User: The target is a Cro/CI family transcriptional regulator from Halomonadaceae.

Target sequence: MSGHLTLKEFVAKHNQYAVAEMMGVSQGAVSQMIRANRDIRVAPDQRMECGYRFYEIRPLGKNIKAA

Starting nanobody, numbered sequentially: QVQLVESGGGSVQAGGSLRLSCAASGYTDSIRIIGWFRQAPGKEREGVAALLARDGPTYYADSVKGRFTVSLDNAKNTVYLQMNSLKPEDTALYYCAARVRSPGPGPGTTWTRYWGQGTQVTVSA

Predicted complex (target, then binder):
């Protein structure tokens, strides 16, 4: 059920400038998210201007850890 | 700091066309995304078409691709939505919206969305 692209895959289909604008961040921030290998996904969402929303999959804190 | 005023709504028969206008004023250089949303009775507001900044790509909801065109007149700070081949399902209150980048004191960037008052489009069978 992960028809949602990763941020890296989404940037490859679009340019980084466009993705940064959709996310409301700088291009440098997008680059940093990718370099840090953050697990950011892109989902269709018609409530958004361009039809996409962005979200991050994160485990609960390190102390609770890899559950 | 950004004001948006829509116009051009009205009633039209299915198959017809309308052109909506959205005049932007205030700190318009800070607009990063501008576009159109719509809301039909009993439904959630949904994005219709958007234009990234002044030179970026356009995006469309699947339900309007090929029928609607968003465009910008930079000289007038006005965005248009040309709606062709209208269907009764397009009946809704149409809103112009602008996403504005707000400078912050921290390292991150913030943004705010501004809305117009809406203009009604009614398409009869």
């Amino acid at each position: 059920m992960s028809g949602h692209l990763t941020l890296k895959e989404f940037v490859a289909k679009h340019n980084q400038y466009a993705v940064a604008e959709m996310m409301g961040v700088s291009q440098g921030a997008v680059s940093q998210m990718i370099r840090a290998n953050r697990d950011i996904r892109v989902a269709p969402d018609q409530r958004m201007e361009c039809g996409y929303r962005f979200y991050e999959i994160r485990p609960l804190g390190k102390n609770i850890k890899a559950a | 700091q950004v004001q948006l005023v829509e116009s051009g709504g009205g009633s039209v028969q299915a198959g017809g066309s309308l052109r909506l206008s959205c005049a932007a004023s205030g700190y318009t250089d800070s607009i990063r995304i501008i576009g159109w949303f719509r809301q039909a009775p009993g439904k959630e507001r949904e994005g219709v078409a958007a234009l990234l900044a002044r030179d970026g790509p356009t995006y469309y909801a699947d339900s309007v691709k090929g029928r609607f065109t968003v465009s910008l007149d930079n000289a007038k700070n006005t965005v248009y939505l040309q709606m062709n081949s209208l269907k009764p399902e397009d009946t809704a209150l149409y809103y112009c919206a602008a996403r504005v980048r707000s400078p912050g004191p921290g390292p991150g960037t913030t943004w705010t969305r501004y809305w117009g008052q809406g203009t009604q489009v009614t398409v009869s069978a």

Model: All structures and binding effects here are model predictions, so experiments might show something different.

User: What do the binder replacements Pro107→Gly and Trp111→His do in CDR3?

Model: They are predicted to stabilize the complex, and this variant becomes the parent sequence. Like tryptophan, His111 lies against the target's Gly24, but it also hydrogen-bonds to that residue's backbone. Position 107 makes no lasting contact either way. The new bond is a plausible cause, though glycine may also change how the loop bends.

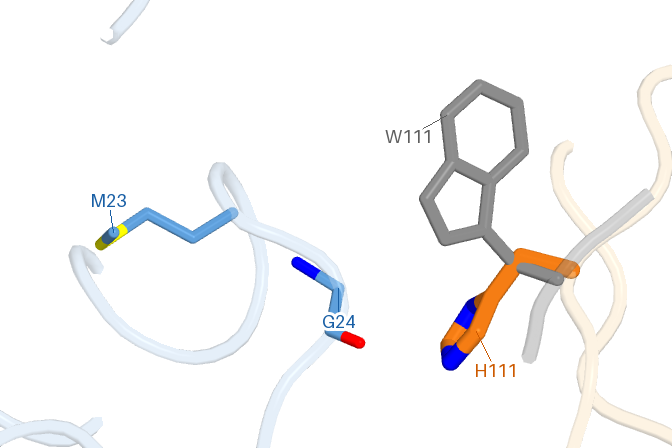
Trp111→His near target Met23 and Gly24, with the old side chain gray, the new one orange and target residues blue. Only one of the repeated predictions is pictured each time, with dashes for its possible hydrogen bonds; the description keeps to bonds found in a majority of the models.

User: What about Tyr59→Arg in CDR2 with Arg113→Trp in CDR3?

Model: Predicted affinity is far lower, and no reliable binding arrangement emerges. In the parent sequence, Tyr59 hydrogen-bonds to the target's His14 and rests against His14, Met22 and Cys50, while Arg113 forms a salt bridge with target Glu49. Putting a charge beside the sulfur-containing residues and removing the bridge could both hurt.

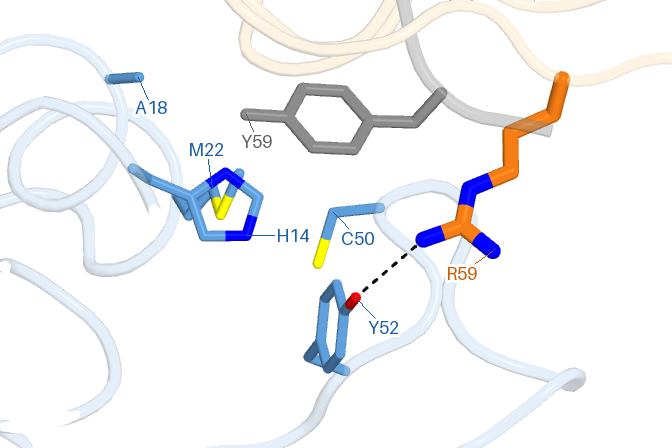
Tyr59→Arg near target His14, Met22 and Cys50.

User: And Arg32→Ile in CDR1 with Tyr59→Asn?

Model: This is a large predicted loss, with the binder's placement left uncertain. Isoleucine cannot reproduce Arg32's salt bridge to the target's Glu21, and asparagine is probably too small and polar to cover target Met22 and Cys50 as tyrosine does.

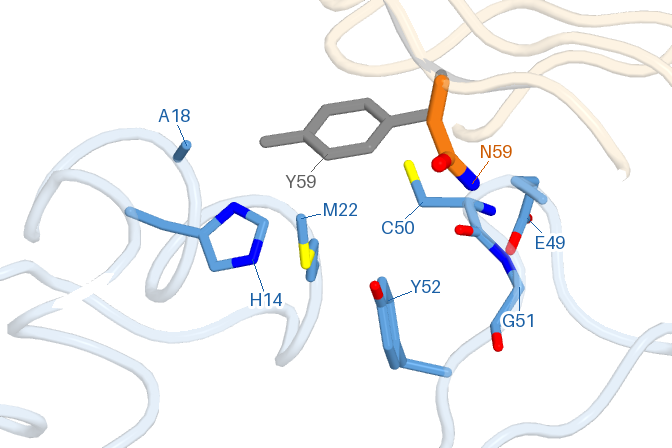
Tyr59→Asn, overlaid on the parent sequence's pose, near target His14, Met22 and Cys50.

User: How do Arg32→Lys, Tyr59→Phe and Arg113→Leu fare?

Model: The variant is expected to be a much weaker binder and has no dependable pose. Lysine keeps the charge with a shorter reach, phenylalanine lacks the hydroxyl for bonding to the target's His14, and leucine cannot pair with target Glu49. Their separate costs are unknown.

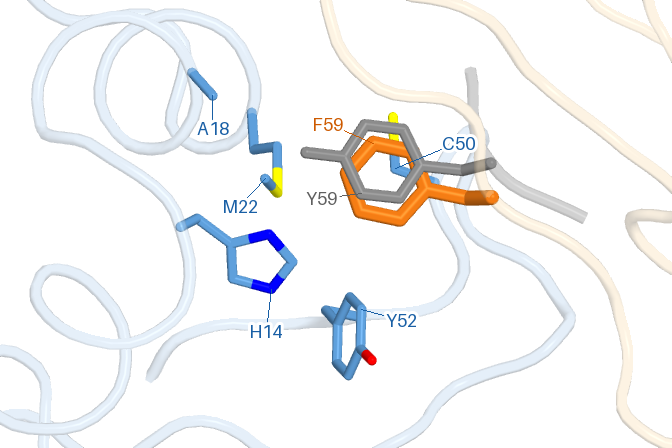
Tyr59→Phe near target His14, Met22 and Cys50.

User: What happens with Ile33→Glu in CDR1, plus Arg99→Tyr and Arg113→Ile in CDR3?

Model: They are predicted to destabilize the complex severely, leaving its geometry unresolved. In the parent sequence, Ile33 sits against the target's Glu49 and Cys50, and both arginines form salt bridges with Glu49. Arg99 also hydrogen-bonds to the backbone of target Glu21 and Met22. The variant removes these positive partners and adds a negative charge that probably repels Glu49.

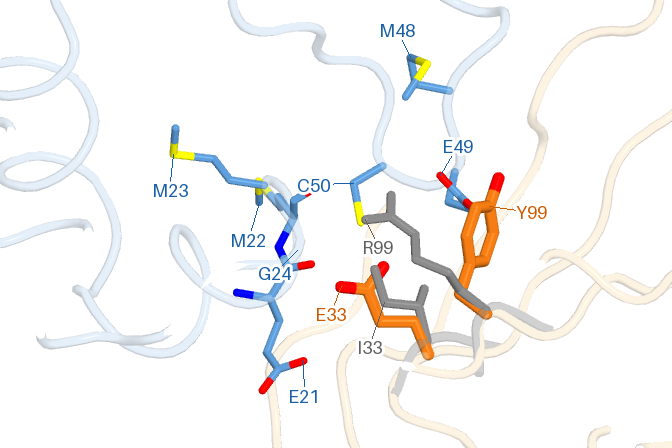
Ile33→Glu and Arg99→Tyr, overlaid on the parent sequence's pose, near target Glu21, Met22, Glu49 and Cys50.

User: And Ala53→Ile and Pro57→Ile in CDR2, with His111→Phe?

Model: Predicted affinity is essentially unchanged, so the parent sequence stays. Position 53 loses its faint touch on the target's Tyr17, and Ile57 only grazes target Asn15 and Ala18. Phe111 gives up the hydrogen bond to target Gly24 but lies against both Gly24 and Val25. Other contacts shift, with binder Asp55 now bonding to Asn15, so gains and losses may cancel.

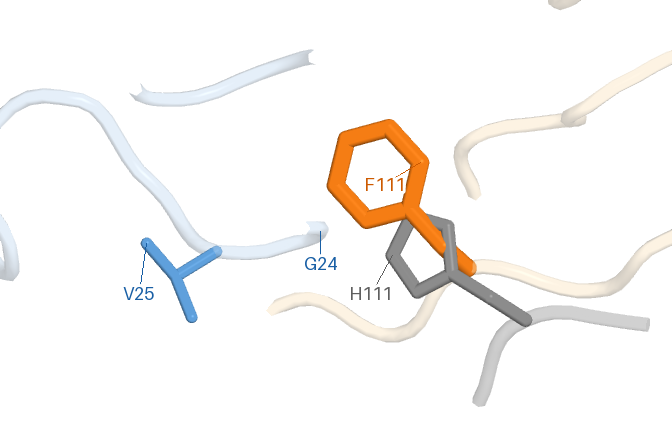
His111→Phe near target Gly24 and Val25.

User: What does Arg32→Gly with Tyr59→Trp do?

Model: The pair is computed to be highly unfavorable. Gly32 hardly reaches the target's Glu21, although binder Arg101 takes up a salt bridge there. Trp59 bonds to the backbone of target Cys50 and contacts Cys50 and Gly51, but lacks tyrosine's contacts with His14 and Met22. The new interactions apparently do not make up for the old.

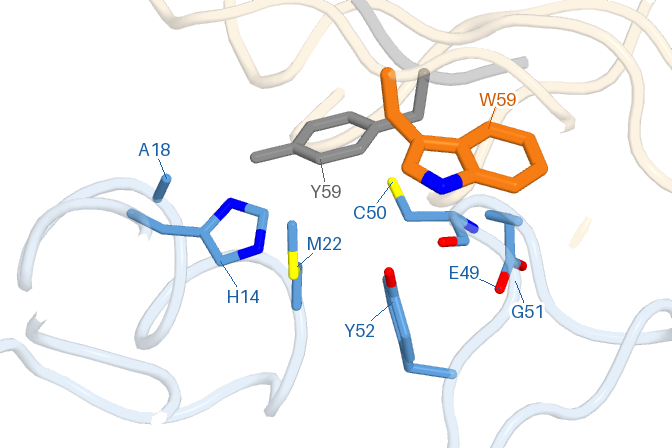
Tyr59→Trp near target His14, Met22, Cys50 and Gly51.

User: What about Ile33→Leu with Leu52→Ala in CDR2?

Model: Predicted affinity falls sharply, and no trustworthy pose remains. Leu52 normally covers the target's helical residues Tyr17, Ala18 and Glu21, where alanine would likely leave a gap. Leucine at 33 stays hydrophobic, but its different branching may fit target Glu49 and Cys50 less well.

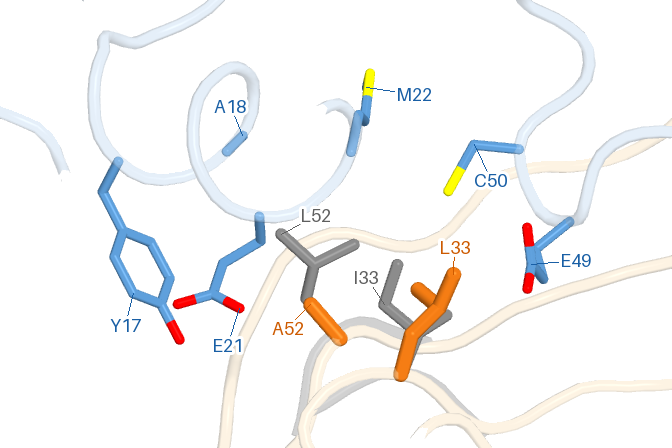
Leu52→Ala and Ile33→Leu, overlaid on the parent sequence's pose, near target Ala18, Glu21, Glu49 and Cys50.

User: And Leu52→Glu, Tyr59→Phe and Arg99→Thr?

Model: A much weaker binder is expected, with no well-defined position on the target. Glu52 would bring a negative charge toward the target's Glu21, Phe59 cannot make tyrosine's hydrogen bond, and Thr99 lacks the length and charge to link target Glu49 with the helix backbone. Any of these could contribute.

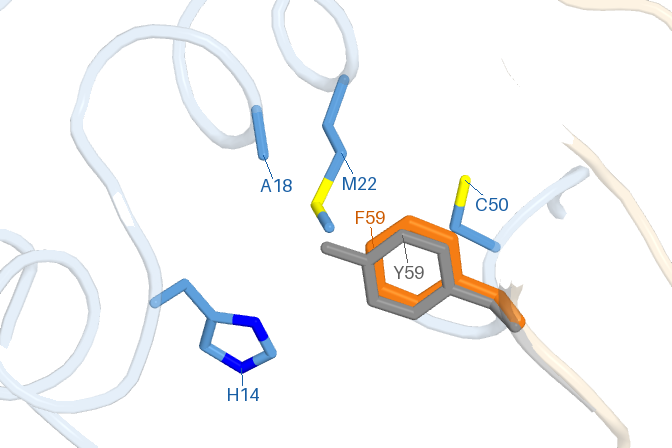
Tyr59→Phe, overlaid on the parent sequence's pose, near target His14, Met22 and Cys50.

User: How does Pro57→Ile fare with Thr109→Ile in CDR3?

Model: This is a predicted gain, and the variant becomes the parent sequence. Thr109 has no persistent contact, whereas Ile109 settles against the target's Gly24 and Val25, a small nonpolar patch. Ile57 again just brushes target Asn15 and Ala18, and binder His111 loses its hydrogen bond. The added hydrophobic contact may explain the gain, but neither replacement appears alone.

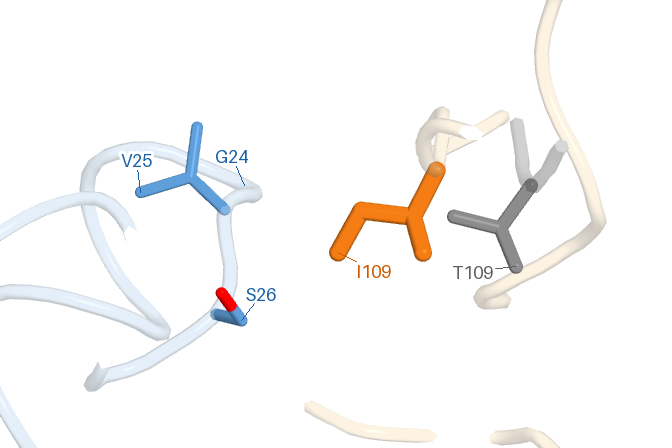
Thr109→Ile near target Gly24, Val25 and Ser26.

User: What about Ala50→Pro, Leu52→Ile and Asp55→Phe, all in CDR2?

Model: Together they are predicted to destabilize the complex greatly. Position 50 shifts from the target's Glu49 to Cys50, and position 52 from Ala18 to Met22 and Cys50. Phe55 gains contact with target Tyr17 and Ala18, but binder Tyr59 loses Cys50, and framework Phe37 loses target Met48. This suggests a disturbed central fit, perhaps from proline's backbone constraint or isoleucine's shape.

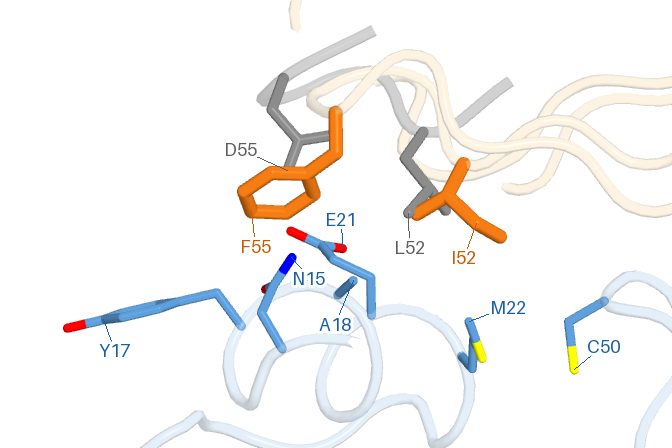
Leu52→Ile and Asp55→Phe near target Tyr17, Ala18, Met22 and Cys50.

User: And Arg32→Asn with Leu52→Phe?

Model: The predicted loss is large, and the binding arrangement is unclear. Asparagine is shorter than Arg32, which rests on the target's Glu21, and has no charge. Phenylalanine may be too bulky for leucine's place against target Ala18.

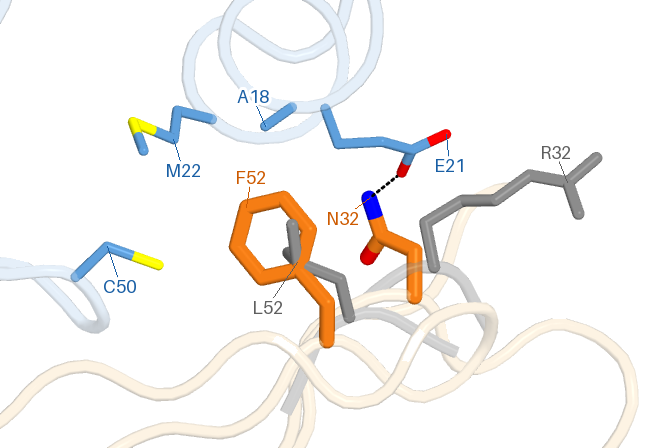
Leu52→Phe and Arg32→Asn near target Ala18, Glu21 and Met22.

User: What do Arg32→Tyr, Ala50→Gly and His111→Tyr do?

Model: They are computed to be strongly unfavorable, yielding no credible pose. The variant removes the positive charge near the target's Glu21 and the methyl group against Glu49, and enlarges the ring beside Gly24. Tryptophan and phenylalanine both fit at 111 earlier, so the other replacements seem likelier causes.

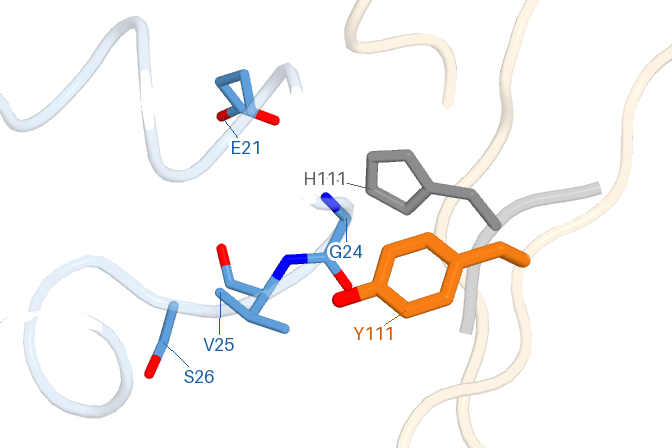
His111→Tyr, overlaid on the parent sequence's pose, near target Gly24 and Val25.

User: What about Arg54→Ser and Asp55→Tyr in CDR2, with Arg113→Lys?

Model: Predicted affinity is lower, so the parent sequence is kept. Position 54 makes no stable contact before or after. Tyr55 reaches the target's Tyr17 and Glu21, and Lys113 preserves the salt bridge to target Glu49. Some packing by binder Ile33, Arg99 and Ile109 disappears, but the contacts do not clearly explain the loss.

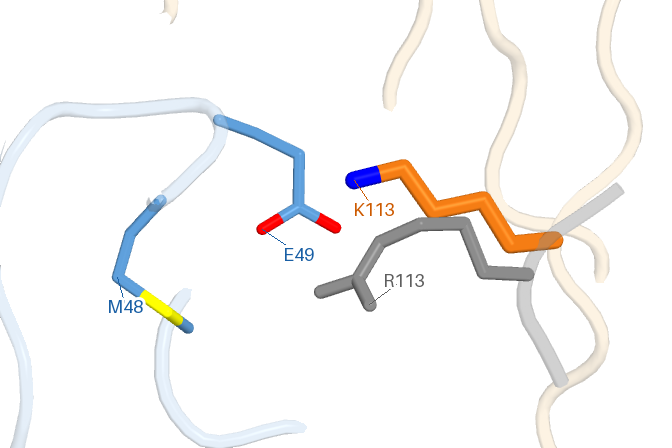
Arg113→Lys near target Met48 and Glu49.

User: And Asp55→Leu, with Ser102→Met and Pro103→Arg in CDR3?

Model: This variant is expected to be a stronger binder and becomes the parent sequence. Asp55 only skims the target's Asn15, while Leu55 lies against Tyr17 and Ala18, whose ring and methyl group suit a hydrophobic partner. Binder His111 regains its backbone hydrogen bond, though Arg32, Ile33 and Arg99 lose some packing. Positions 102 and 103 still make no regular contact, but could help indirectly through the loop's shape.

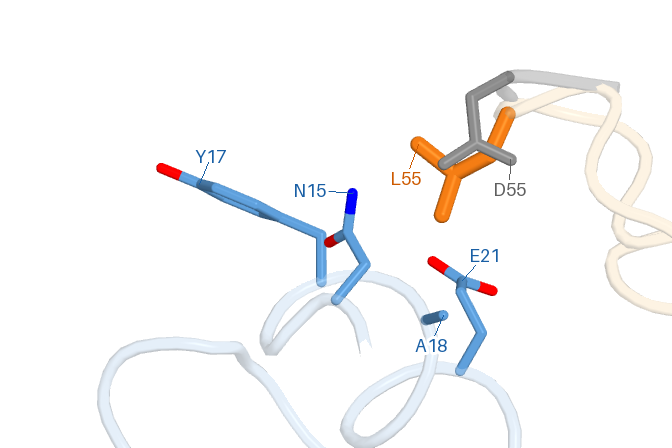
Asp55→Leu near target Asn15, Tyr17, Ala18 and Glu21.

User: What happens with Ile33→His and Tyr59→Leu?

Model: Predicted affinity drops steeply, with no convincing pose. Both original residues contact the target's Cys50, with Ile33 also against Glu49 and Tyr59 against Met22. A polar ring at 33 and a shorter side chain at 59 probably fit this surface poorly.

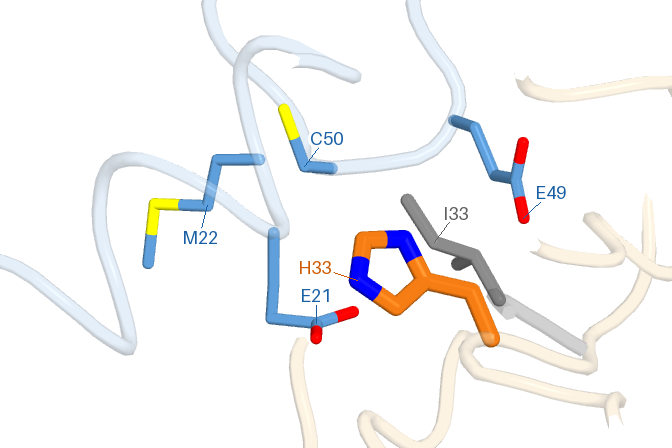
Ile33→His near target Glu21, Met22, Glu49 and Cys50.

User: Which design is best overall?

Model: The current parent sequence, whose predicted affinity is far higher than the starting nanobody's and whose modelled interface is confident. It carries Asp55→Leu, Pro57→Ile, Ser102→Met, Pro103→Arg, Pro107→Gly, Thr109→Ile and Trp111→His.

Final sequence: QVQLVESGGGSVQAGGSLRLSCAASGYTDSIRIIGWFRQAPGKEREGVAALLARLGITYYADSVKGRFTVSLDNAKNTVYLQMNSLKPEDTALYYCAARVRMRGPGGGITHTRYWGQGTQVTVSA

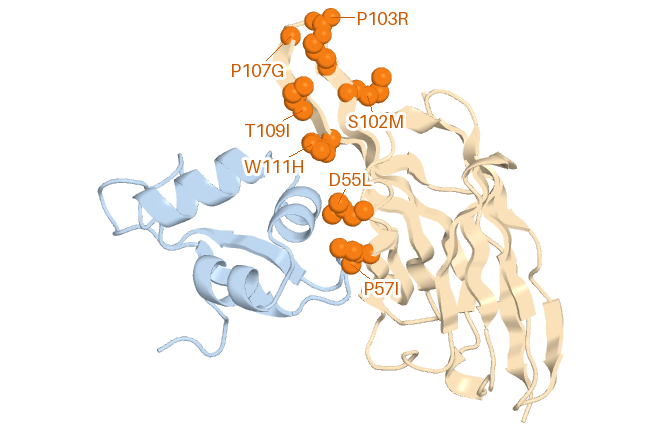
The final complex, with the target pale blue, the binder pale orange and side chains that differ from the start as orange spheres.

User: What does this target want from a binder?

Model: The predictions favor positive partners for its glutamates: binder Arg32 for target Glu21, and Arg99 and Arg113 for Glu49. They also favor closely fitting side chains between these charges, with binder Ile33 and Ala50 against target Glu49 and Cys50, Leu52 against Ala18 and Glu21, and Tyr59 over Met22 and Cys50. In the framework, Phe37 contacts target Met48 and Glu49, while Glu46 and Gly47 meet target Gln46.

The predicted gains come with changes around this core: aliphatic Leu55 and Ile57 near target Tyr17, Ala18 and Asn15, and His111 bonding to the backbone of target Gly24. Binder Ile109 accompanies a gain too, though its contact does not persist in the final model.

The predictions argue against removing those arginines, placing acidic residues near the glutamates, or reshaping binder positions 33, 50, 52 and 59. Because every variant combines replacements, each single preference remains an inference.